Fitting a minibinder to a Bacillales phospholipase

How does a small protein grip a surface where oily methionine, leucine and aromatic side chains lie beside charged arginines? That is the problem at this largely helical site on a phospholipase from Bacillales.

Target sequence: MATSEERGLPSCIFPGYKYCGPNCSGPGAPTNSVDNCCRKHDHCLERGGSPCKCDTNFINCLRSKMDPHTLMGRQAALMYGFMKMRIMRTCGGSNSSQNEKRRFW

Starting binder, 72 residues: PSPFEITVETYIFLFQRLGMSEEEVRSIIEEEREKAIADGGSEEEIEFRILERLFRLLFKKIAEALAQAAQQ

Backbone model:
Amino acid sequence: MATSEERGLPSCIFPGYKYCGPNCSGPGAPTNSVDNCCRKHDHCLERGGSPCKCDTNFINCLRSKMDPHTLMGRQAALMYGFMKMRIMRTCGGSNSSQNEKRRFW
Amino acid sequence: PSPFEITVETYIFLFQRLGMSEEEVRSIIEEEREKAIADGGSEEEIEFRILERLFRLLFKKIAEALAQAAQQ
């Protein structure tokens, strides 16, 4: 298991994407504008940004790219919905117990 | 359309591929909306509850489909 992952098997959430998902960090140009939102999110966390701020920037990036009639637009919409629920817990919810691990997904 | 509406339409598209009609999904959405309104929820809280219900339903339908495929 660990050795096959050494060979660069990506954990990207969608086929063809390069930056969306855990252990999904390129290399190369993002596949499309939604993948670029993921790349910016990865960079935000890599620079030590707070998960709340990075997640907020990410869903704002997705808003203009959501479209129920295209594959890319539906992928953006699913990510938006999932991250919206996560942000509710990390930014606006109770804070006595917070998810301090960097979970992009 | 709002980001919420687009997300709902995306769920409906997926549920139709998993064997649910659009009417069936919209009935579930309205049921959850009415409950959230009765609880005094803000618009954001109402939308959150709807998305959470749809997310859980999607997982349920995917799990059922995977279990059915594993029996083949």

Every structure and every effect of a mutation described here is computed, not measured. The binder meets the target with helices 1 and 3. Each variant is compared with the working design, the best so far, and residues belong to the binder unless marked as the target's.

What does E52R, in helix 3 where the glutamate rests on target M85, do to affinity? It raises predicted affinity, and this variant becomes the working design. The arginine rests on the same methionine, so the contacts do not explain the gain.

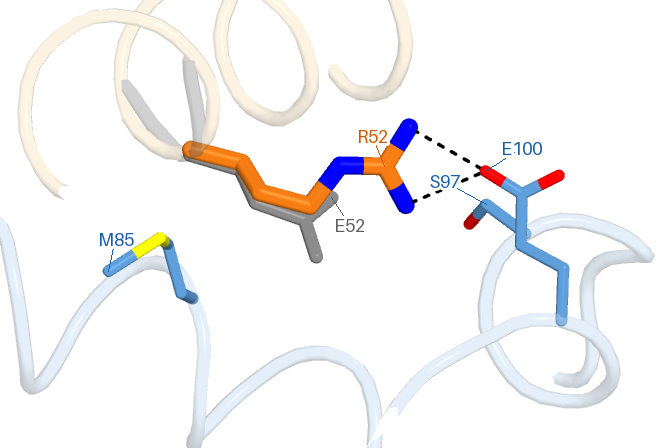
E52R near target M85, S97 and E100, with the old binder laid onto the new pose, the old side chain gray, the new one orange and target residues blue. Only one of the repeated predictions is pictured each time, with dashes for its possible hydrogen bonds; the discussion ignores those that don't recur across predictions.

In helix 1, F13 lies against target R74. Does F13Y disrupt association? No, predicted association is about the same, and the mutation is set aside. Tyrosine keeps the contact, probably because either ring can lie along the arginine.

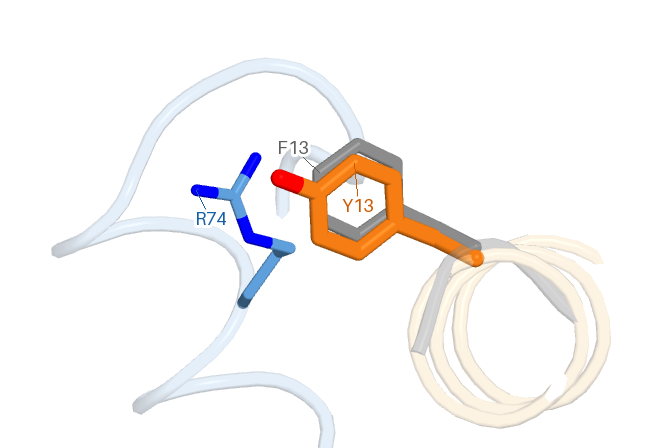
F13Y beside target R74.

If the working design acquires L14D, replacing a helix 1 leucine that touches target L78, which way would binding move? Sharply downward, the prediction says. No reliable bound arrangement emerges, plausibly because burying a charge against leucine is costly.

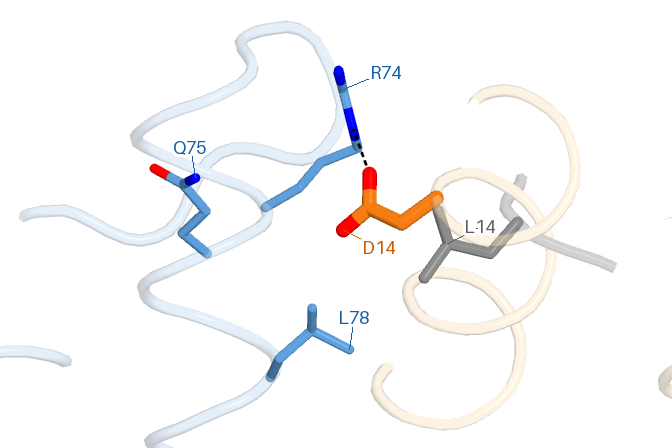
L14D with target R74, Q75 and L78.

Does F13N, which removes the ring lying on target R74, bring stronger binding? No, modelled binding weakens greatly. Asparagine makes no lasting contact, suggesting that a short polar side chain cannot replace the ring's broad face.

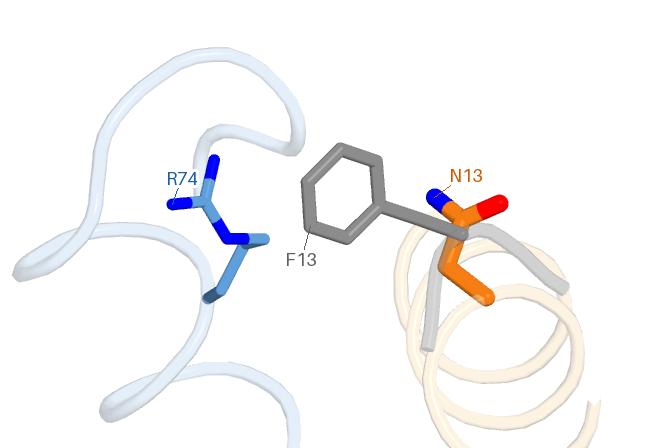
F13N beside target R74.

T7 in helix 1 grazes target M66, A77, Y80 and G81, F13 meets target R74, and F48 in helix 3 covers target M85 and M88. What is the likely effect of T7I, F13E and F48E together? A large predicted loss. I7 settles on target M66 and Y80 and E48 keeps its partners, but E13 only brushes target P68 and R74. Packing is lost elsewhere, and R17 nears the like-charged target R74. Repulsion and poorer nonpolar coverage may both contribute.

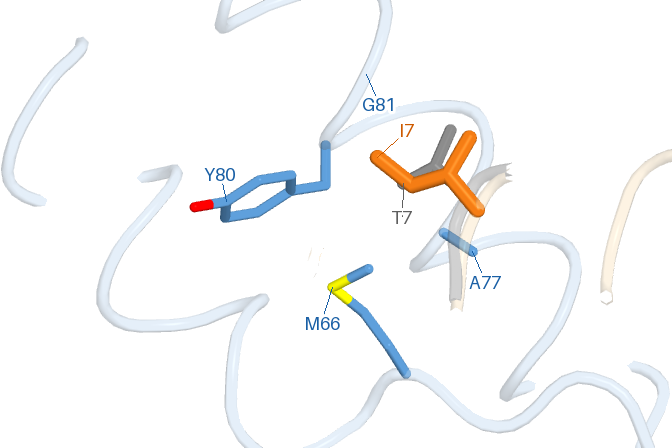
T7I among target M66, A77, Y80 and G81.

Along helix 3, E44 touches target M88, F48 target M85 and M88, and F55 target M85 and F104. Do E44H, F48Y and F55A weaken or strengthen binding? They are predicted to weaken it severely, leaving no dependable pose. Losing the large F55 ring is one possible cause, though it is not isolated here.

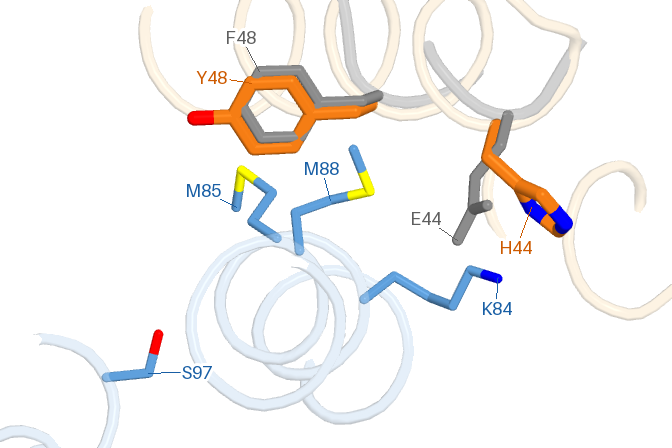
F48Y and E44H with target K84, M85, M88 and S97.

T7 skims target M66, A77, Y80 and G81, F13 rests on target R74, and the loop residue S42 has no steady partner. What do T7V, F13Y and S42N do to affinity? They raise computed affinity, and all three join the working design. V7 sits against target A77, Y80 and G81, Y13 keeps the arginine, and N42 stays free. F48 gains target R89, while P3 loses target M66. Trading threonine's hydroxyl for a methyl may suit this nonpolar patch, but no single mutation can be credited.

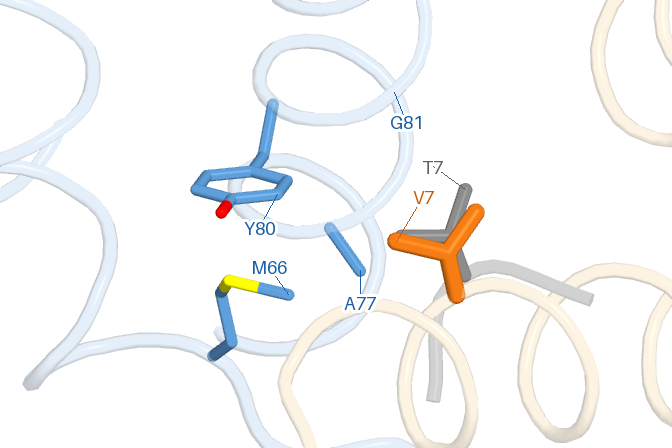
T7V among target M66, A77, Y80 and G81.

Does S27A, at a helix 2 serine with no regular target contact, disrupt association? No, modelled association is essentially unaffected, and serine stays. Alanine also lies away from the target, which probably explains the indifference.

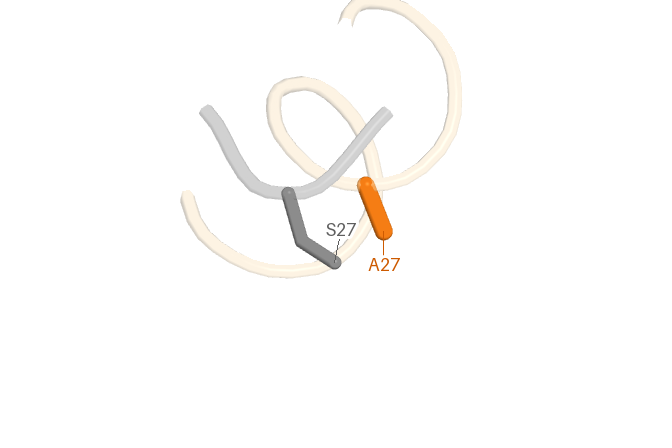
S27A, with no target residue close enough to draw.

E9 in helix 1 touches target P68, F48 target M85, M88 and R89, and F55 target F82 and M85. With E9M, F48W and F55I, which way would binding move? Downward, by prediction. M9 and I55 keep their partners and R52 leans on target M85, but W48 loses target R89. All three replacements are hydrophobic, so shape may matter as well as oiliness.

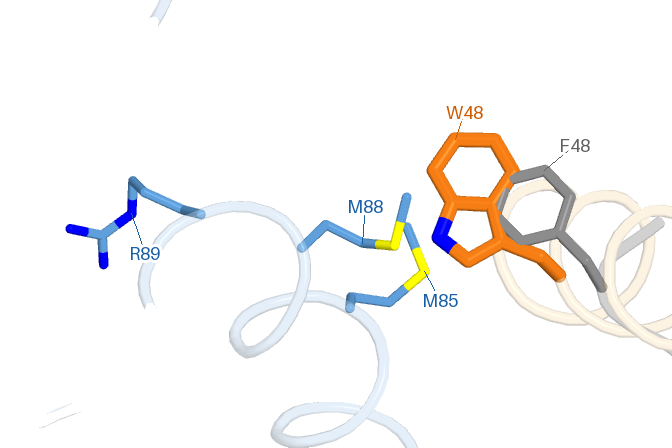
F48W with target M85, M88 and R89.

T10 in helix 1 nestles among target R74, A77 and L78. Does T10E bring stronger binding? No, predicted binding is far weaker, with no trustworthy pose. Despite the nearby arginine, the space probably cannot house a longer, charged side chain.

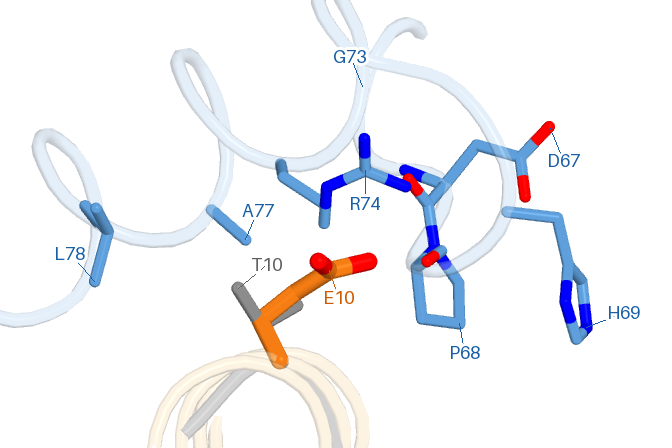
T10E laid onto the earlier design's pose, with target residues including P68, R74, A77 and L78.

P3 in helix 1 touches target Y80, Y13 target R74, and F48 target M85, M88 and R89. What is the likely effect of P3L, Y13E and F48E? A heavy loss in computed binding. The binder finds no settled placement, suggesting that glutamates placed near arginines do not repay the lost ring packing, although the proline change may also contribute.

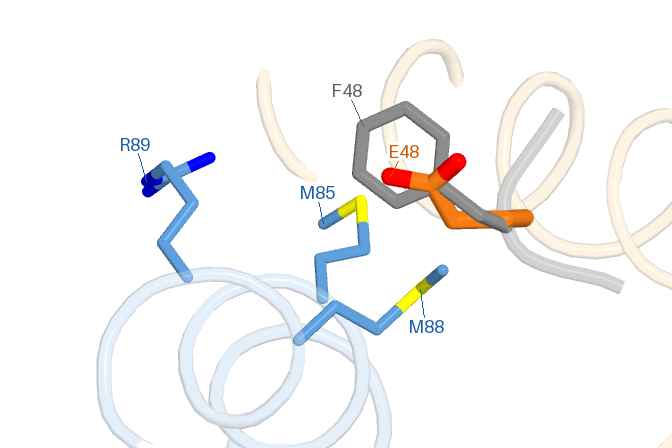
F48E with target M85, M88 and R89.

Does L14V, shortening the side chain on target L78, weaken or strengthen binding? Neither, as predicted binding holds steady, and leucine stays. Valine only grazes that partner while L51 gains target K84, so a slightly smaller nonpolar group seems tolerable.

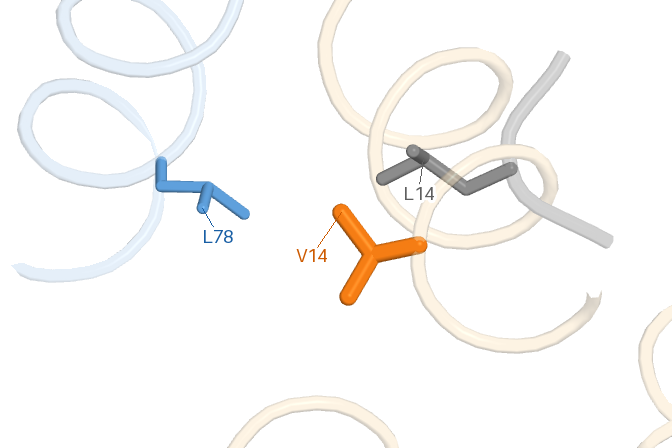
L14V beside target L78.

F48 covers target M85, M88 and R89, while its helix 3 neighbours L51 and R52 meet target M85, the latter only lightly. What do F48S, L51Q and R52E do to affinity? They leave expected affinity about unchanged and are not kept. S48 touches target M88, Q51 target G81 and M85, and E52 target M85, while V7 and F55 each lose a partner. Neither the ring at 48 nor the arginine at 52 appears indispensable, though these mutations may offset one another.

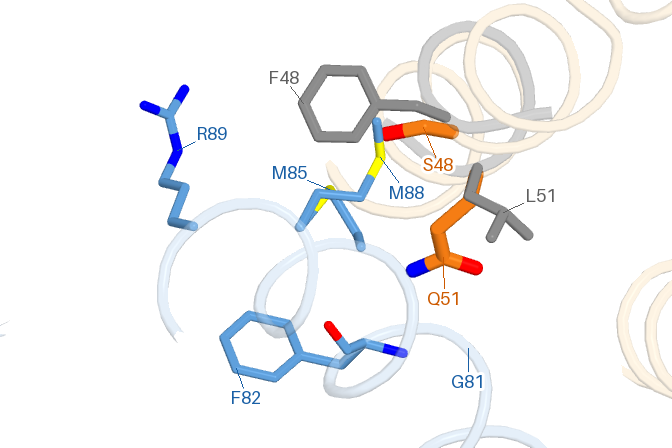
F48S and L51Q with target G81, F82, M85, M88 and R89.

E44 meets target M88, F48 meets target M85, M88 and R89, and R49, also in helix 3, has no stable contact. Do E44D, F48Y and R49H disrupt association? No, predicted association is much the same, and the working design stands. D44 just reaches target M88, Y48 holds both methionines, and H49 stays free. The preserved ring packing may be enough.

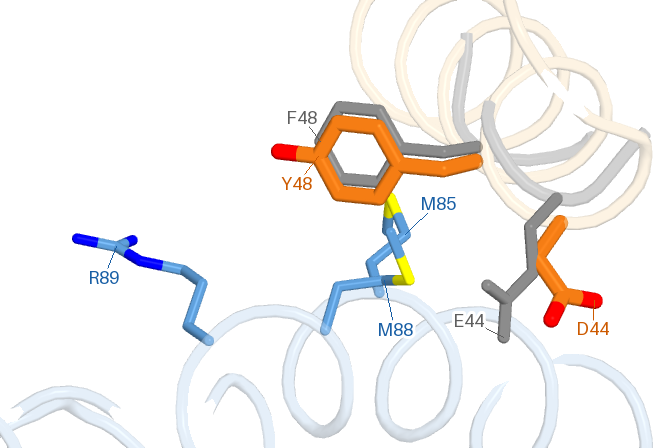
F48Y and E44D with target M85, M88 and R89.

With F48Y alone, adding a hydroxyl to the ring on target M85, M88 and R89, where would binding move? Probably nowhere, since the prediction stays flat, and F48 remains. Tyrosine keeps those contacts and hydrogen-bonds to target R89. That bond may merely replace bonds to water.

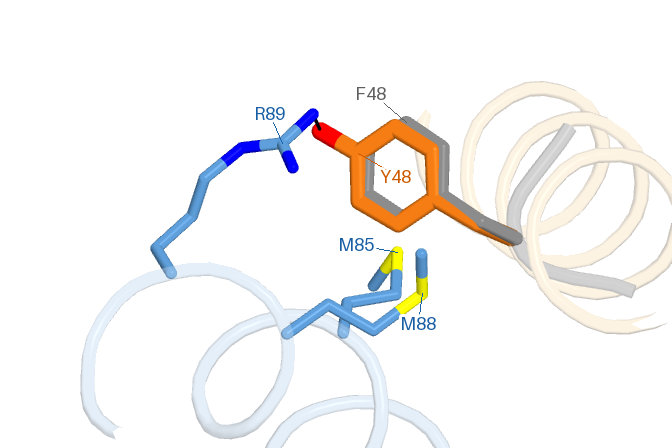
F48Y with target M85, M88 and R89.

Does L14I, reshaping the side chain against target L78, bring stronger binding? No, modelled binding roughly matches that of the working design, which is retained. Isoleucine keeps the contact, suggesting that nonpolar bulk matters more here than branching.

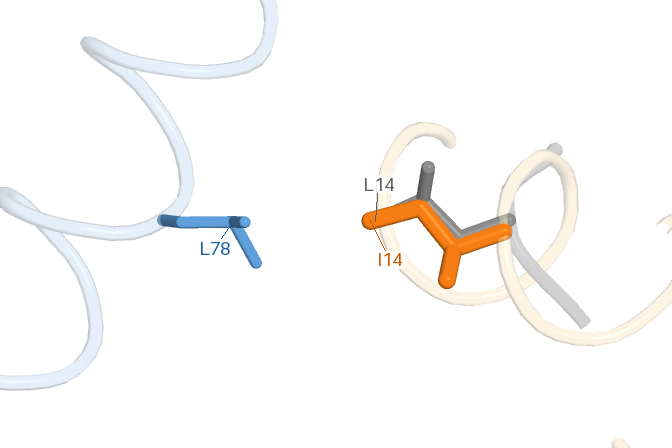
L14I beside target L78.

Y11 in helix 1 also rests on target L78. What is the likely effect of Y11W? A large drop in predicted binding. W11 touches target L78 and G81 and hydrogen-bonds to the backbone of target A77. However, V7 trades target A77 and G81 for target M66, and T10 loses target L78, while L51 gains target K84. The larger ring seems to pry its neighbours out of place.

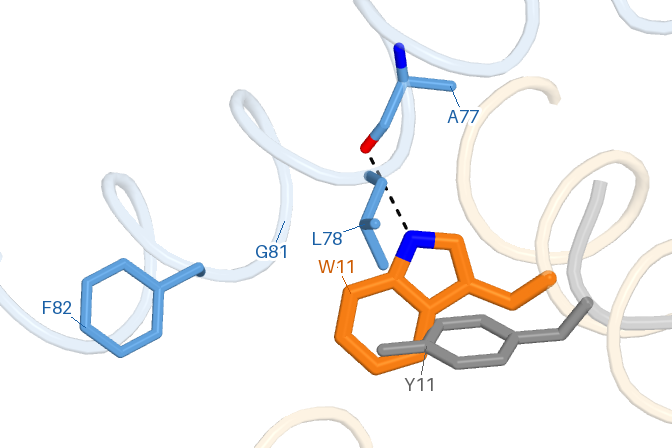
Y11W among target A77, L78, G81 and F82.

E9, L14 and L51 touch target P68, L78 and M85, respectively. Do E9D, L14A and L51G weaken or strengthen binding? They weaken computed binding drastically, and no convincing complex forms. Shortening all three probably strips away packing, and glycine may also loosen helix 3.

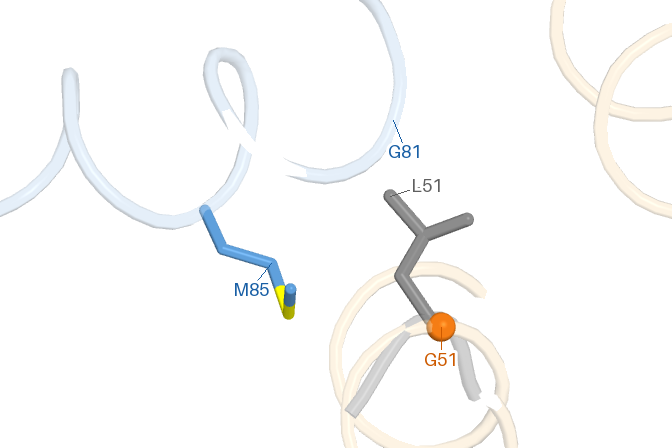
L51G with target G81 and M85.

F48 lies on target M85, M88 and R89, L51 on target M85, and F55 on target F82 and M85. What do F48I, L51H and F55I do to affinity? They lower predicted affinity. I48 loses target R89, I55 target M85, and V7 target G81. H51 touches target G81 and M85 and hydrogen-bonds to the backbone of target F82, and E44 forms a salt bridge with target K84. These polar gains apparently fail to offset the lost packing.

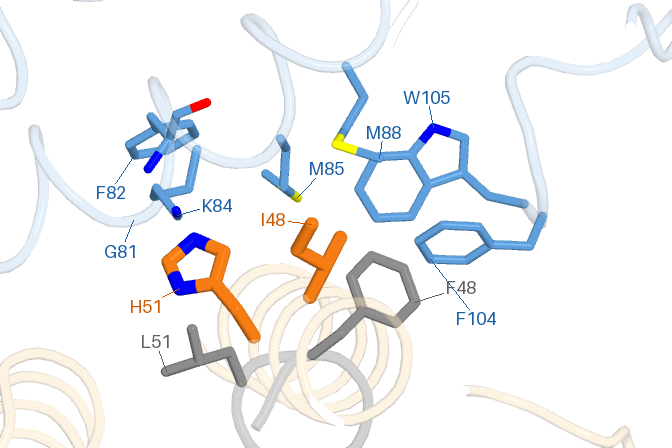
F48I and L51H with target residues including G81, F82, K84, M85 and M88.

The best design overall carries T7V, F13Y, S42N and E52R. It is predicted to bind far better than the starting binder, with a confidently modelled interface.

Final sequence: PSPFEIVVETYIYLFQRLGMSEEEVRSIIEEEREKAIADGGNEEEIEFRILRRLFRLLFKKIAEALAQAAQQ

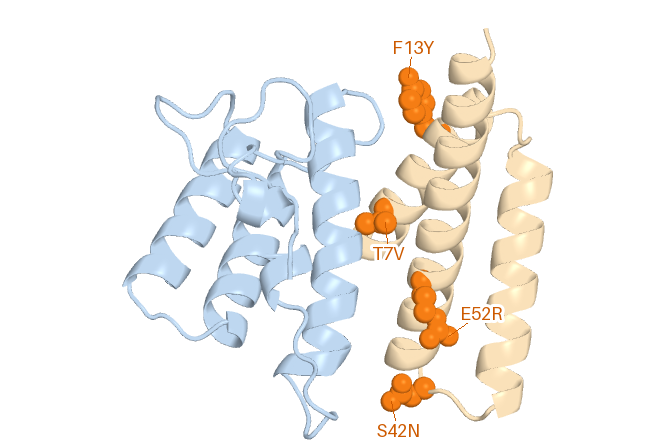
The whole final complex, with the target pale blue, the binder pale orange and the side chains changed from the start as orange spheres.

For this target, the predictions favor close, mostly nonpolar packing from two helices. On helix 1, they favor compact residues at 7 and 10, here valine and threonine, around target A77. They prefer tyrosine to tryptophan at 11, and favor phenylalanine or tyrosine at 13 against target R74, with leucine, isoleucine or valine at 14 by target L78. P3, I6 and E9 extend this face to target Y80, M66 and P68.

On helix 3, positions 44, 48, 51 and 55 cover target F82, M85, M88 and R89. Position 48 accepts tyrosine, and even serine in one combination. Arginine at 52 is favored over glutamate when changed alone. F55 seems worth keeping, since every variant replacing it fares worse, though always alongside other mutations.

The predictions disfavor acidic residues at 10 and 14, losing the ring at 13, and shortening 9, 14 and 51 together. A new hydrogen bond or salt bridge is not by itself a reason to expect tighter binding, especially when the surrounding packing suffers.